# Shaping a minibinder for ribonuclease P protein component 1

The target is ribonuclease P protein component 1 from unclassified Candidatus Bathyarchaeota.

Target sequence: MRCLNTVLQDILVGKKAVIVKSRNPSYLNLSGTIIDETKETIMIDDGVKRRMIIKRGTTFHITLHDGTVLEIDGNMLVGRPEDRIKRRLRRRW

Starting binder sequence: PDDEERELAELVDSMIEKLEKLQKQGGELNSRDLLILLFLLEALMQRNPDNKDEVIEIKWILYAQLRDSDGGKFRVRFIKPSAAVEAALKKAEN

Co-folded model of the target and the binder:
Amino acid sequence: MRCLNTVLQDILVGKKAVIVKSRNPSYLNLSGTIIDETKETIMIDDGVKRRMIIKRGTTFHITLHDGTVLEIDGNMLVGRPEDRIKRRLRRRW
Amino acid sequence: PDDEERELAELVDSMIEKLEKLQKQGGELNSRDLLILLFLLEALMQRNPDNKDEVIEIKWILYAQLRDSDGGKFRVRFIKPSAAVEAALKKAEN
């Protein structure tokens, strides 16, 4: 079924993200909306331009729907969202 | 309900079943699985805003587990829980 893969691919898209640790000092405090995700990167639109941010070595503050802000090590996000989830479930659907 | 919501709910149910099985076997729940399930629950609630107390209750448990997980090697931390989440965490501690 194609609907689930669409949901999984976009699980983070639309959420606000702030970079609070980065190997590139130019990205510190970058704030924007997640608009895309690849295996190794997250694309953030800060309202001016789109930045491709490497997940590894980057720490994000991501705001959830209920207003909670989580501090997430980008290493936890490595891999495509749909692959992360399906590997953990051993593909039972 | 549409197909997308149904498939998402089935995936959430499958993950909860796996986590419950691990808990019964004395296994440790890892923070990556907890985080994934949290994002899935958020997606489910967005698609059905009339989500029931059950979904909210599960989010409370996940937030509590995430708060306490990984013993200082954390890659996931609460920074600012909402008032609803904070109240649920206090309730879960009882």

Every structure and outcome here is a computed prediction, with no laboratory measurement behind it.

## The binder's helices and its pairing strand

Problem: Binder E7 packs against target L4 and hydrogen-bonds to its backbone, N30 grazes target R88, and E42 forms a salt bridge with target K15 while contacting L64 and H65. Would E7L, N30H and E42T be predicted to mature affinity?

Solution: No, predicted affinity erodes, and the starting binder remains the parent sequence. No reliable complex emerges. Short, neutral threonine cannot keep the salt bridge, which may contribute.

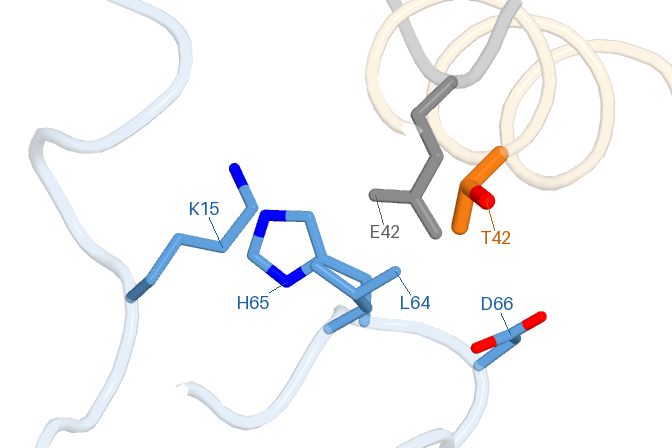
E42T beside target K15, L64, H65 and D66, with the old side chain gray, the new one orange and target residues blue. Only one of the repeated predictions is pictured each time, with dashes for its possible hydrogen bonds; the discussion ignores those that don't recur across predictions.

Problem: Binder R6 has no lasting target contact, and loop residue P81 only brushes target T68. If the binder carried R6N and P81Q, would its predicted binding get stronger?

Solution: No, it is predicted to weaken, so both are dropped. The binder's placement becomes uncertain. The old contacts explain little, though proline's rigidity may help shape the loop.

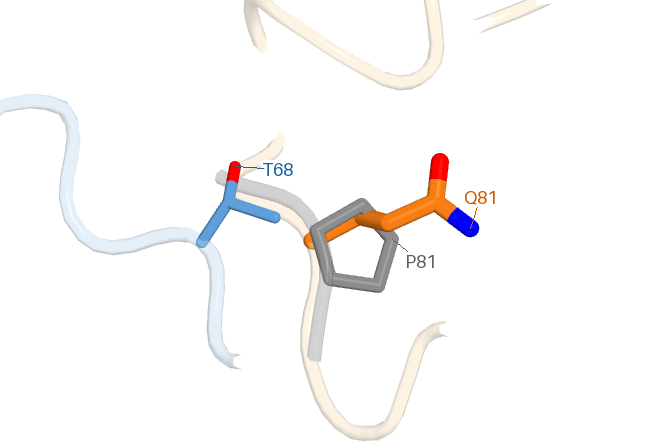
P81Q next to target T68.

Problem: Binder S31 lightly touches target M76. On the binder's strand, I79 lies against target H61, V69 and E71 and pairs with V69's backbone. Could S31I and I79D cost the binder some predicted grip?

Solution: Yes, the modelled grip loosens, and the parent sequence stays. No dependable arrangement is found. Aspartate plausibly suffers from bringing a negative charge beside target E71 and hydrophobic V69.

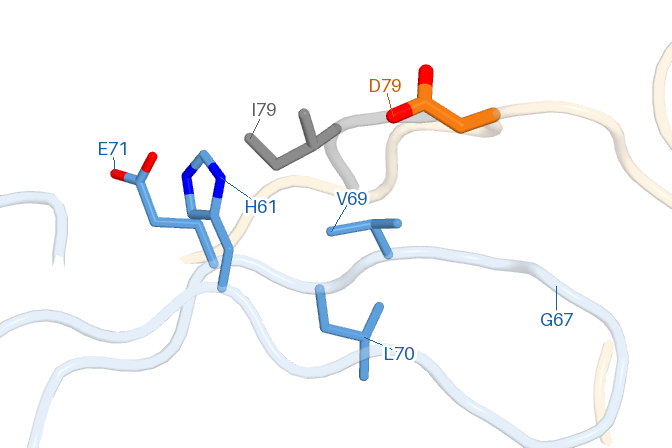
I79D, laid onto the parent's pose, near target H61, V69 and E71.

Problem: L40, in the binder's second helix, rests against target I85. Does L40P improve modelled complementarity at the interface?

Solution: No, predicted binding worsens greatly, and leucine stays. The complex cannot be modelled with confidence. Proline lacks the backbone hydrogen that a helix needs for hydrogen bonding, so it probably distorts a segment carrying many target contacts.

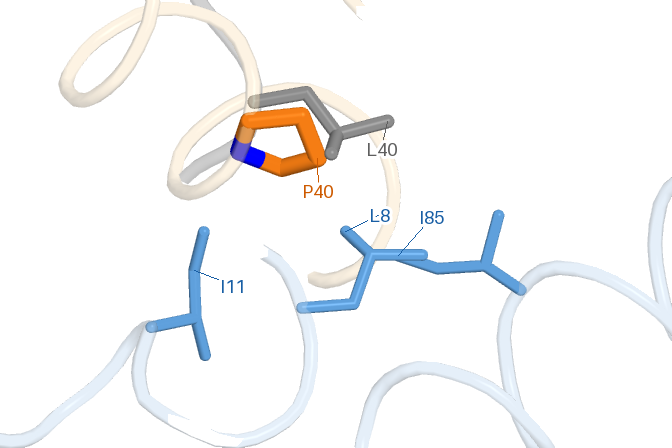
L40P with target L8, I11 and I85.

Problem: Binder D3 makes no steady target contact, S31 grazes target M76, and V76 skims target L70, E71, I72 and M76. Would D3Y, S31F and V76A be expected to mature affinity?

Solution: No, predicted affinity erodes sharply, and none is kept. There is no trustworthy bound structure, and such light original contacts do not explain so large a loss.

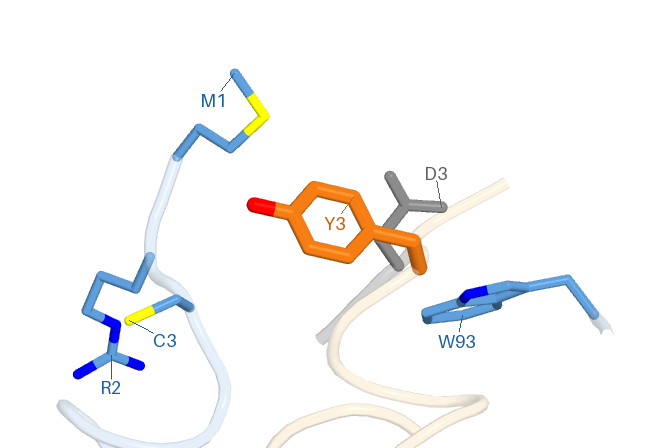
D3Y with target M1, R2, C3 and W93.

Problem: Binder L11 contacts target L4, I85 and L89; F39 nestles among target I11, L12, K15 and L64; and I79 meets target H61, V69 and E71. With L11T, F39L and I79L, would predicted binding get stronger?

Solution: No, it weakens in the prediction, and the parent sequence stands. The new contacts are uncertain. Shrinking both L11 and F39 may leave hydrophobic target surface poorly covered.

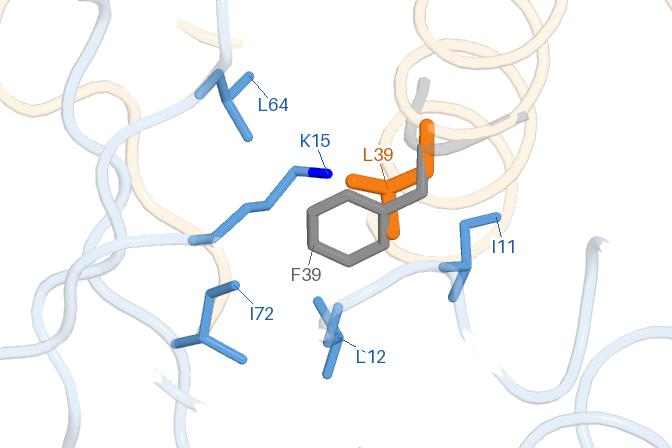
F39L among target I11, L12, K15, L64 and I72.

Problem: Binder L11 sits against target L4, I85 and L89, L35 touches target I72, and R77 pairs backbones with target E71. Could L11Y, L35I and R77S cost some predicted grip?

Solution: Yes, the computed grip loosens, and the design is set aside. It finds no convincing placement. Tyrosine may crowd leucine's hydrophobic site, although either other mutation could be responsible.

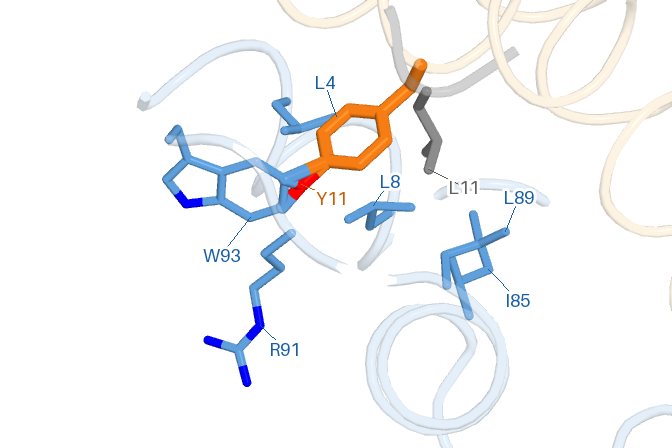
L11Y near target L4, L8, I85 and L89.

Problem: Binder N30 and S31 brush target R88 and M76, respectively. Binder Y63 contacts target L64 and T68 and hydrogen-bonds to D66, while I79 covers target H61, V69 and E71. Do N30S, S31Q, Y63W and I79V improve modelled complementarity?

Solution: No, predicted binding worsens, leaving the parent sequence unchanged. The bound geometry is unresolved. One suspect is tryptophan, which is bulkier than tyrosine and lacks its hydroxyl for bonding to target D66.

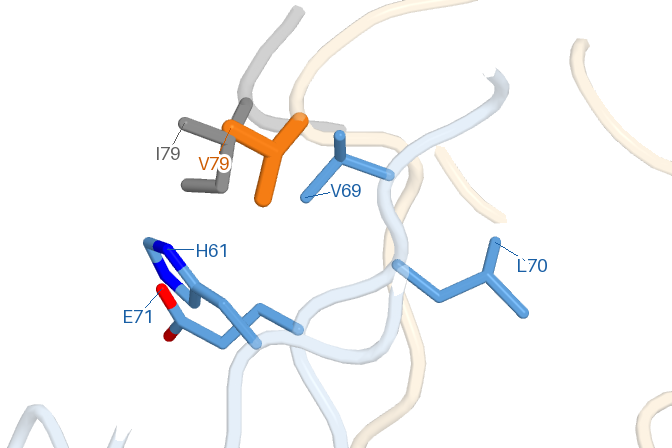
I79V beside target H61, V69, L70 and E71.

Problem: Binder L11 touches target L4, I85 and L89; L38 and E42 both meet target L64, with E42 also engaging K15 and H65; and K80 pairs backbones with target V69. Would L11F, L38V, E42Y and K80E be predicted to mature affinity?

Solution: No, computed affinity falls steeply, and all are discarded. Without a credible complex the cause is unclear, but losing the salt bridge to target K15 while reshaping nearby packing could contribute.

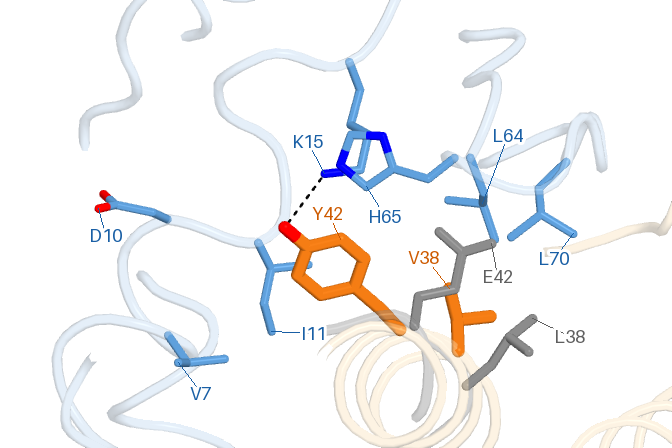
E42Y and L38V near target I11, K15, L64 and H65.

## The first helix and the loop beyond the strand

Problem: Binder E7 leans on target L4 and hydrogen-bonds to its backbone, while S31 just reaches target M76. If the binder carried E7I and S31D, would its predicted binding get stronger?

Solution: Yes, it is predicted to strengthen, and this becomes the parent sequence. I7 packs against target C3 and L4, and D31 against target M76. Binder V76 gains contact with target I72, though L11 and L40 lose target I85. Isoleucine may suit its nonpolar neighbors, and aspartate often stabilizes the start of a helix, where position 31 sits. Neither mutation is tested alone.

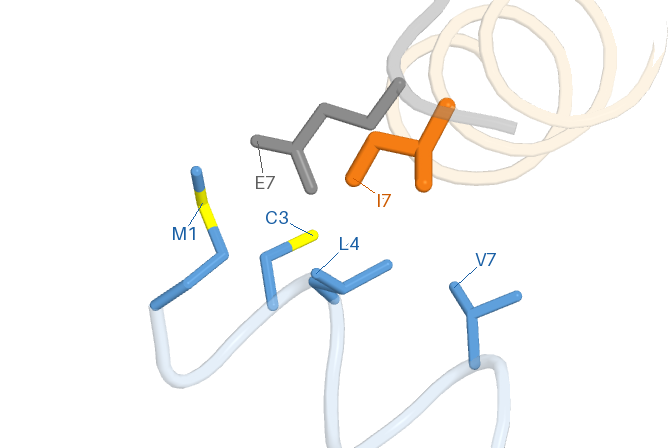
E7I with target M1, C3, L4 and V7.

Problem: Binder E4 contacts target V7, K18 hydrogen-bonds to the backbone of target R88, and D33 forms a salt bridge with that arginine. Could E4Q, K18E and D33Q cost some predicted grip?

Solution: Yes, the modelled grip loosens severely, and none carries forward. No reliable placement remains. Glutamate's side chain cannot donate lysine's hydrogen bond and glutamine cannot form a salt bridge, so both links to target R88 may suffer together.

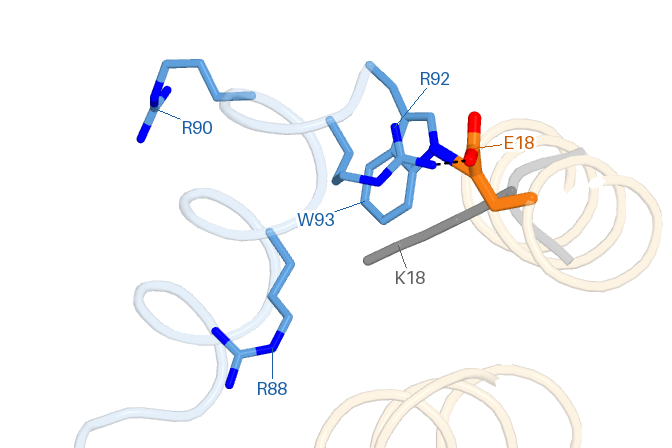
K18E near target R88, R90, R92 and W93.

Problem: S82, in the loop after the binder's strand, now only skims target D66 and T68. Does S82G improve modelled complementarity?

Solution: Yes, predicted binding improves, and G82 joins the parent sequence. Its backbone hydrogen-bonds to target T68, while binder Y63 and I79 gain packing against target D66 and L70, respectively. A few contacts elsewhere fade. Glycine's flexibility and small size probably let the loop settle closer.

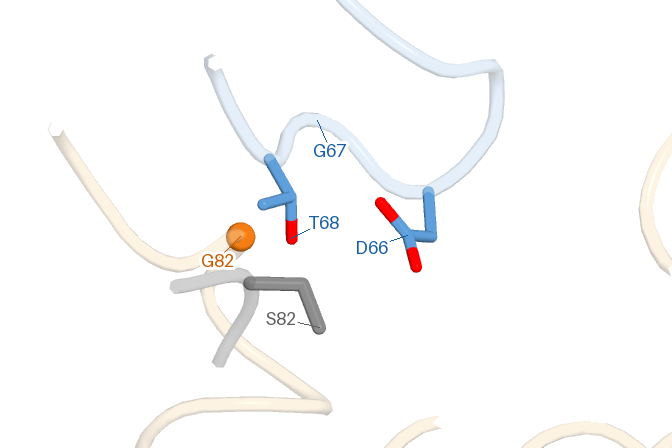
S82G beside target D66, G67 and T68.

Problem: M15, on the binder's first helix, lies against target L89. Would M15Y count as an affinity-maturing change in the prediction?

Solution: No, predicted affinity erodes dramatically, so methionine stays. Y15 loses the packing with target L89 and merely grazes R88. A rigid aromatic ring apparently cannot follow the surface as methionine's slender, flexible chain does.

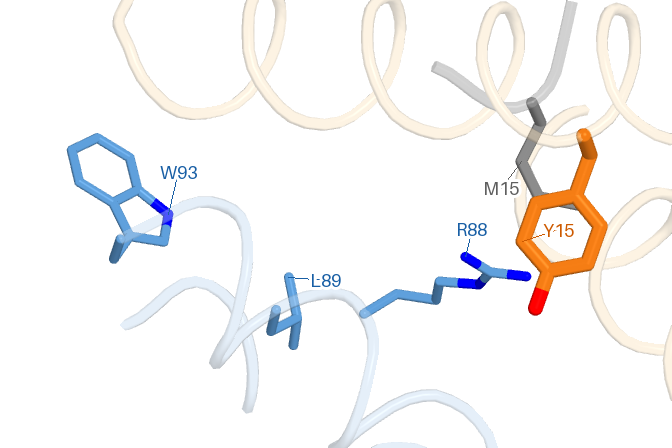
M15Y with target R88, L89 and W93.

## The second helix and its neighbors

Problem: Binder E4 touches target V7, F39 sits among target I11, L12, K15 and L64, and K80 packs and pairs with target V69. With E4D, F39N and K80G, would predicted binding get stronger?

Solution: No, it is predicted to be far weaker, and the parent sequence is retained. The complex is too uncertain to interpret. Polar asparagine likely suits this greasy patch poorly, and glycine may destabilize the strand.

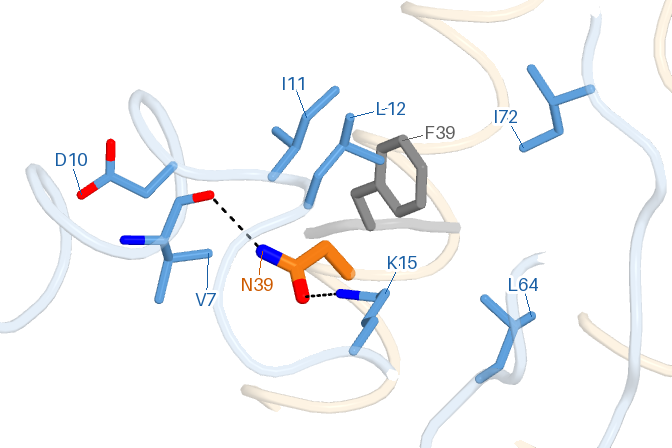
F39N near target I11, L12, K15 and L64.

Problem: Binder F39 contacts target I11, L12, K15 and L64, while K59, on the third helix, forms a salt bridge with target D66. Could F39L and K59M cost some predicted grip?

Solution: Yes, the computed grip loosens, and neither is kept. L39 retains only target I11 and L12, and M59 scarcely reaches target D66. Binder Y63 trades its hydrogen bond with target D66 for one with T68. The smaller side chain at 39, the lost polar links to D66, or both may be responsible.

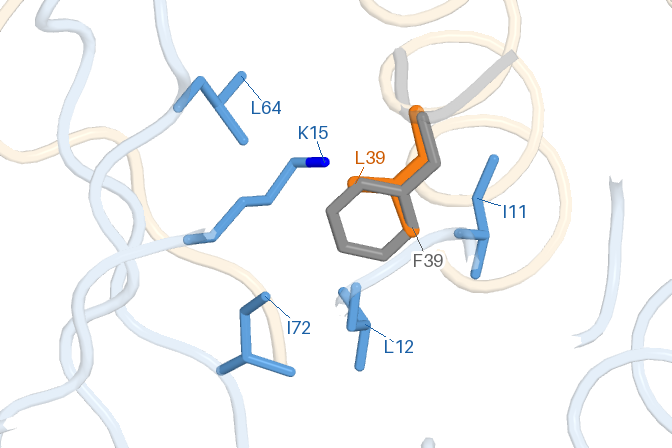
F39L with target I11, L12, K15, L64 and I72.

Problem: Binder E42 engages target K15, L64 and H65; R75 pairs backbones with target D73 and touches M76; and P81 brushes target G67 and T68. Do E42W, R75H and P81S improve modelled complementarity?

Solution: No, predicted binding becomes much worse, and the design is dropped. No clear binding mode appears. Tryptophan removes the charge that pairs with target K15 and may be too large here, though the loop mutations could also matter.

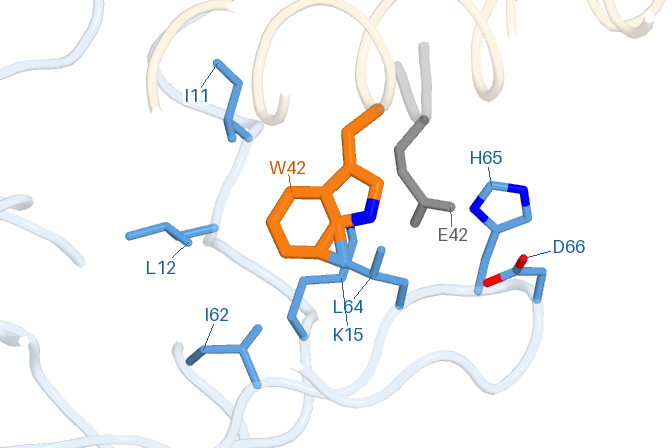
E42W near target K15, L64, H65 and D66.

Problem: Binder D3 and D50 have no stable target contacts, S14 touches target W93, and I36 rests on target I85 and R88. Would D3E, S14I, I36E and D50A be expected to mature affinity?

Solution: Yes, predicted affinity matures, and all enter the parent sequence. E36 keeps the old packing and adds a salt bridge to target R84. I14 meets target L89, E3 grazes target C3, and A50 still lacks steady contact. Charge pairing and hydrophobic packing plausibly share the gain, even as binder F39 loses touch with target K15 and L64.

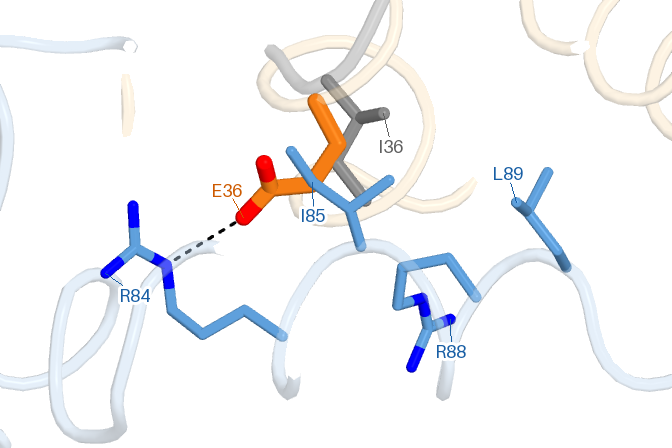
I36E among target R84, I85, R88 and L89.

Problem: Binder D33 forms a salt bridge with target R88, I56 has no regular target contact, and I79 lies on target H61, V69 and E71. If the binder carried D33N, I56Y and I79V, would predicted binding get stronger?

Solution: Yes, it strengthens in the prediction, giving a new parent sequence. N33 hydrogen-bonds to target R88 and W93, and binder M15 also reaches W93. V79 keeps its strand pairing and adds target L70, while Y56 makes no steady contact. Engaging W93 may outweigh the lost salt bridge. I79V also appeared in a discarded design, so its own effect is unclear.

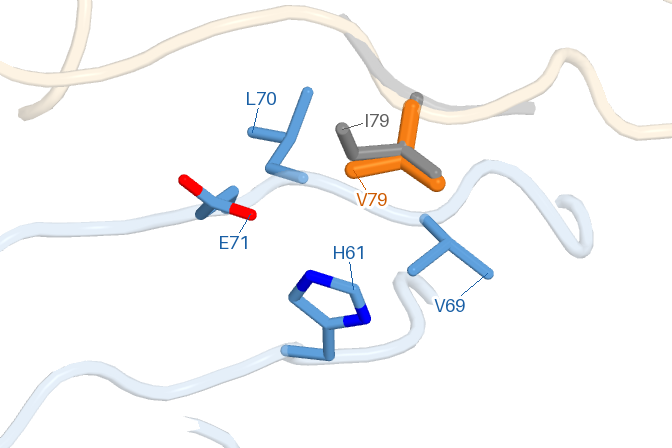
I79V against target H61, V69, L70 and E71.

Problem: Binder R32 contacts target M76 and R88 and hydrogen-bonds to M76's backbone, E42 bridges to target K15 beside L64 and H65, and V85 touches target D66. Could R32G, E42S and V85L cost some predicted grip?

Solution: Yes, the modelled grip loosens greatly, and the parent sequence stays. G32 and L85 make only glancing contacts. S42 still touches target L64 and bonds to H65's backbone, but the salt bridge is gone, as is binder Y63's hydrogen bond to target D66. These losses probably add up, and glycine may also weaken the helix.

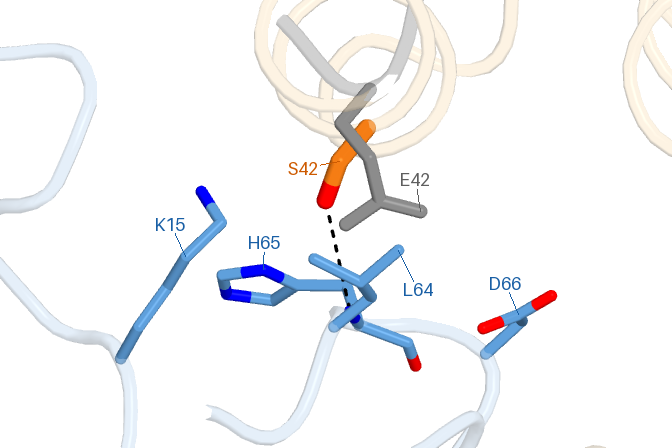
E42S beside target K15, L64, H65 and D66.

## The whole interface

The best design carries D3E, E7I, S14I, S31D, D33N, I36E, D50A, I56Y, I79V and S82G, and is predicted to bind far better than the starting binder.

Final sequence: PDEEERILAELVDIMIEKLEKLQKQGGELNDRNLLELLFLLEALMQRNPANKDEVYEIKWILYAQLRDSDGGKFRVRFVKPGAAVEAALKKAEN

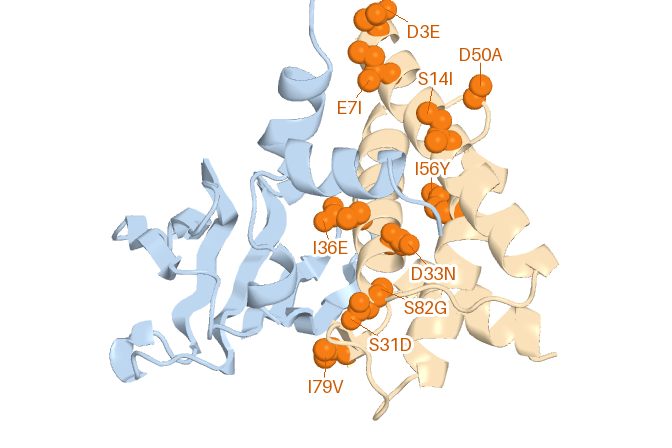
The final complex, with the target pale blue, the binder pale orange and side chains that differ from the start as orange spheres.

The predictions favor hydrophobic packing bordered by matched polar groups. Binder L11, I14 and M15 bring nonaromatic, hydrophobic side chains to target L89, while binder L35, F39 and L40 cover target I72, L12 and I85, respectively. Glutamates at binder positions 36 and 42 pair with target R84 and K15, and binder K59 and Y63 offer target D66 a positive charge and a hydroxyl. Hydrogen-bond donors at binder positions 18 and 33 hold the target's C-terminal stretch.

They also favor a strand that pairs backbones with target V69 and E71, with a branched hydrophobic residue at binder position 79 and glycine at 82. The clearest things to avoid, each tested alone, are proline at 40 and tyrosine at 15. Every design replacing binder L11, F39 or E42 also loses predicted affinity, though always alongside other mutations, so keeping those residues is prudent rather than proven.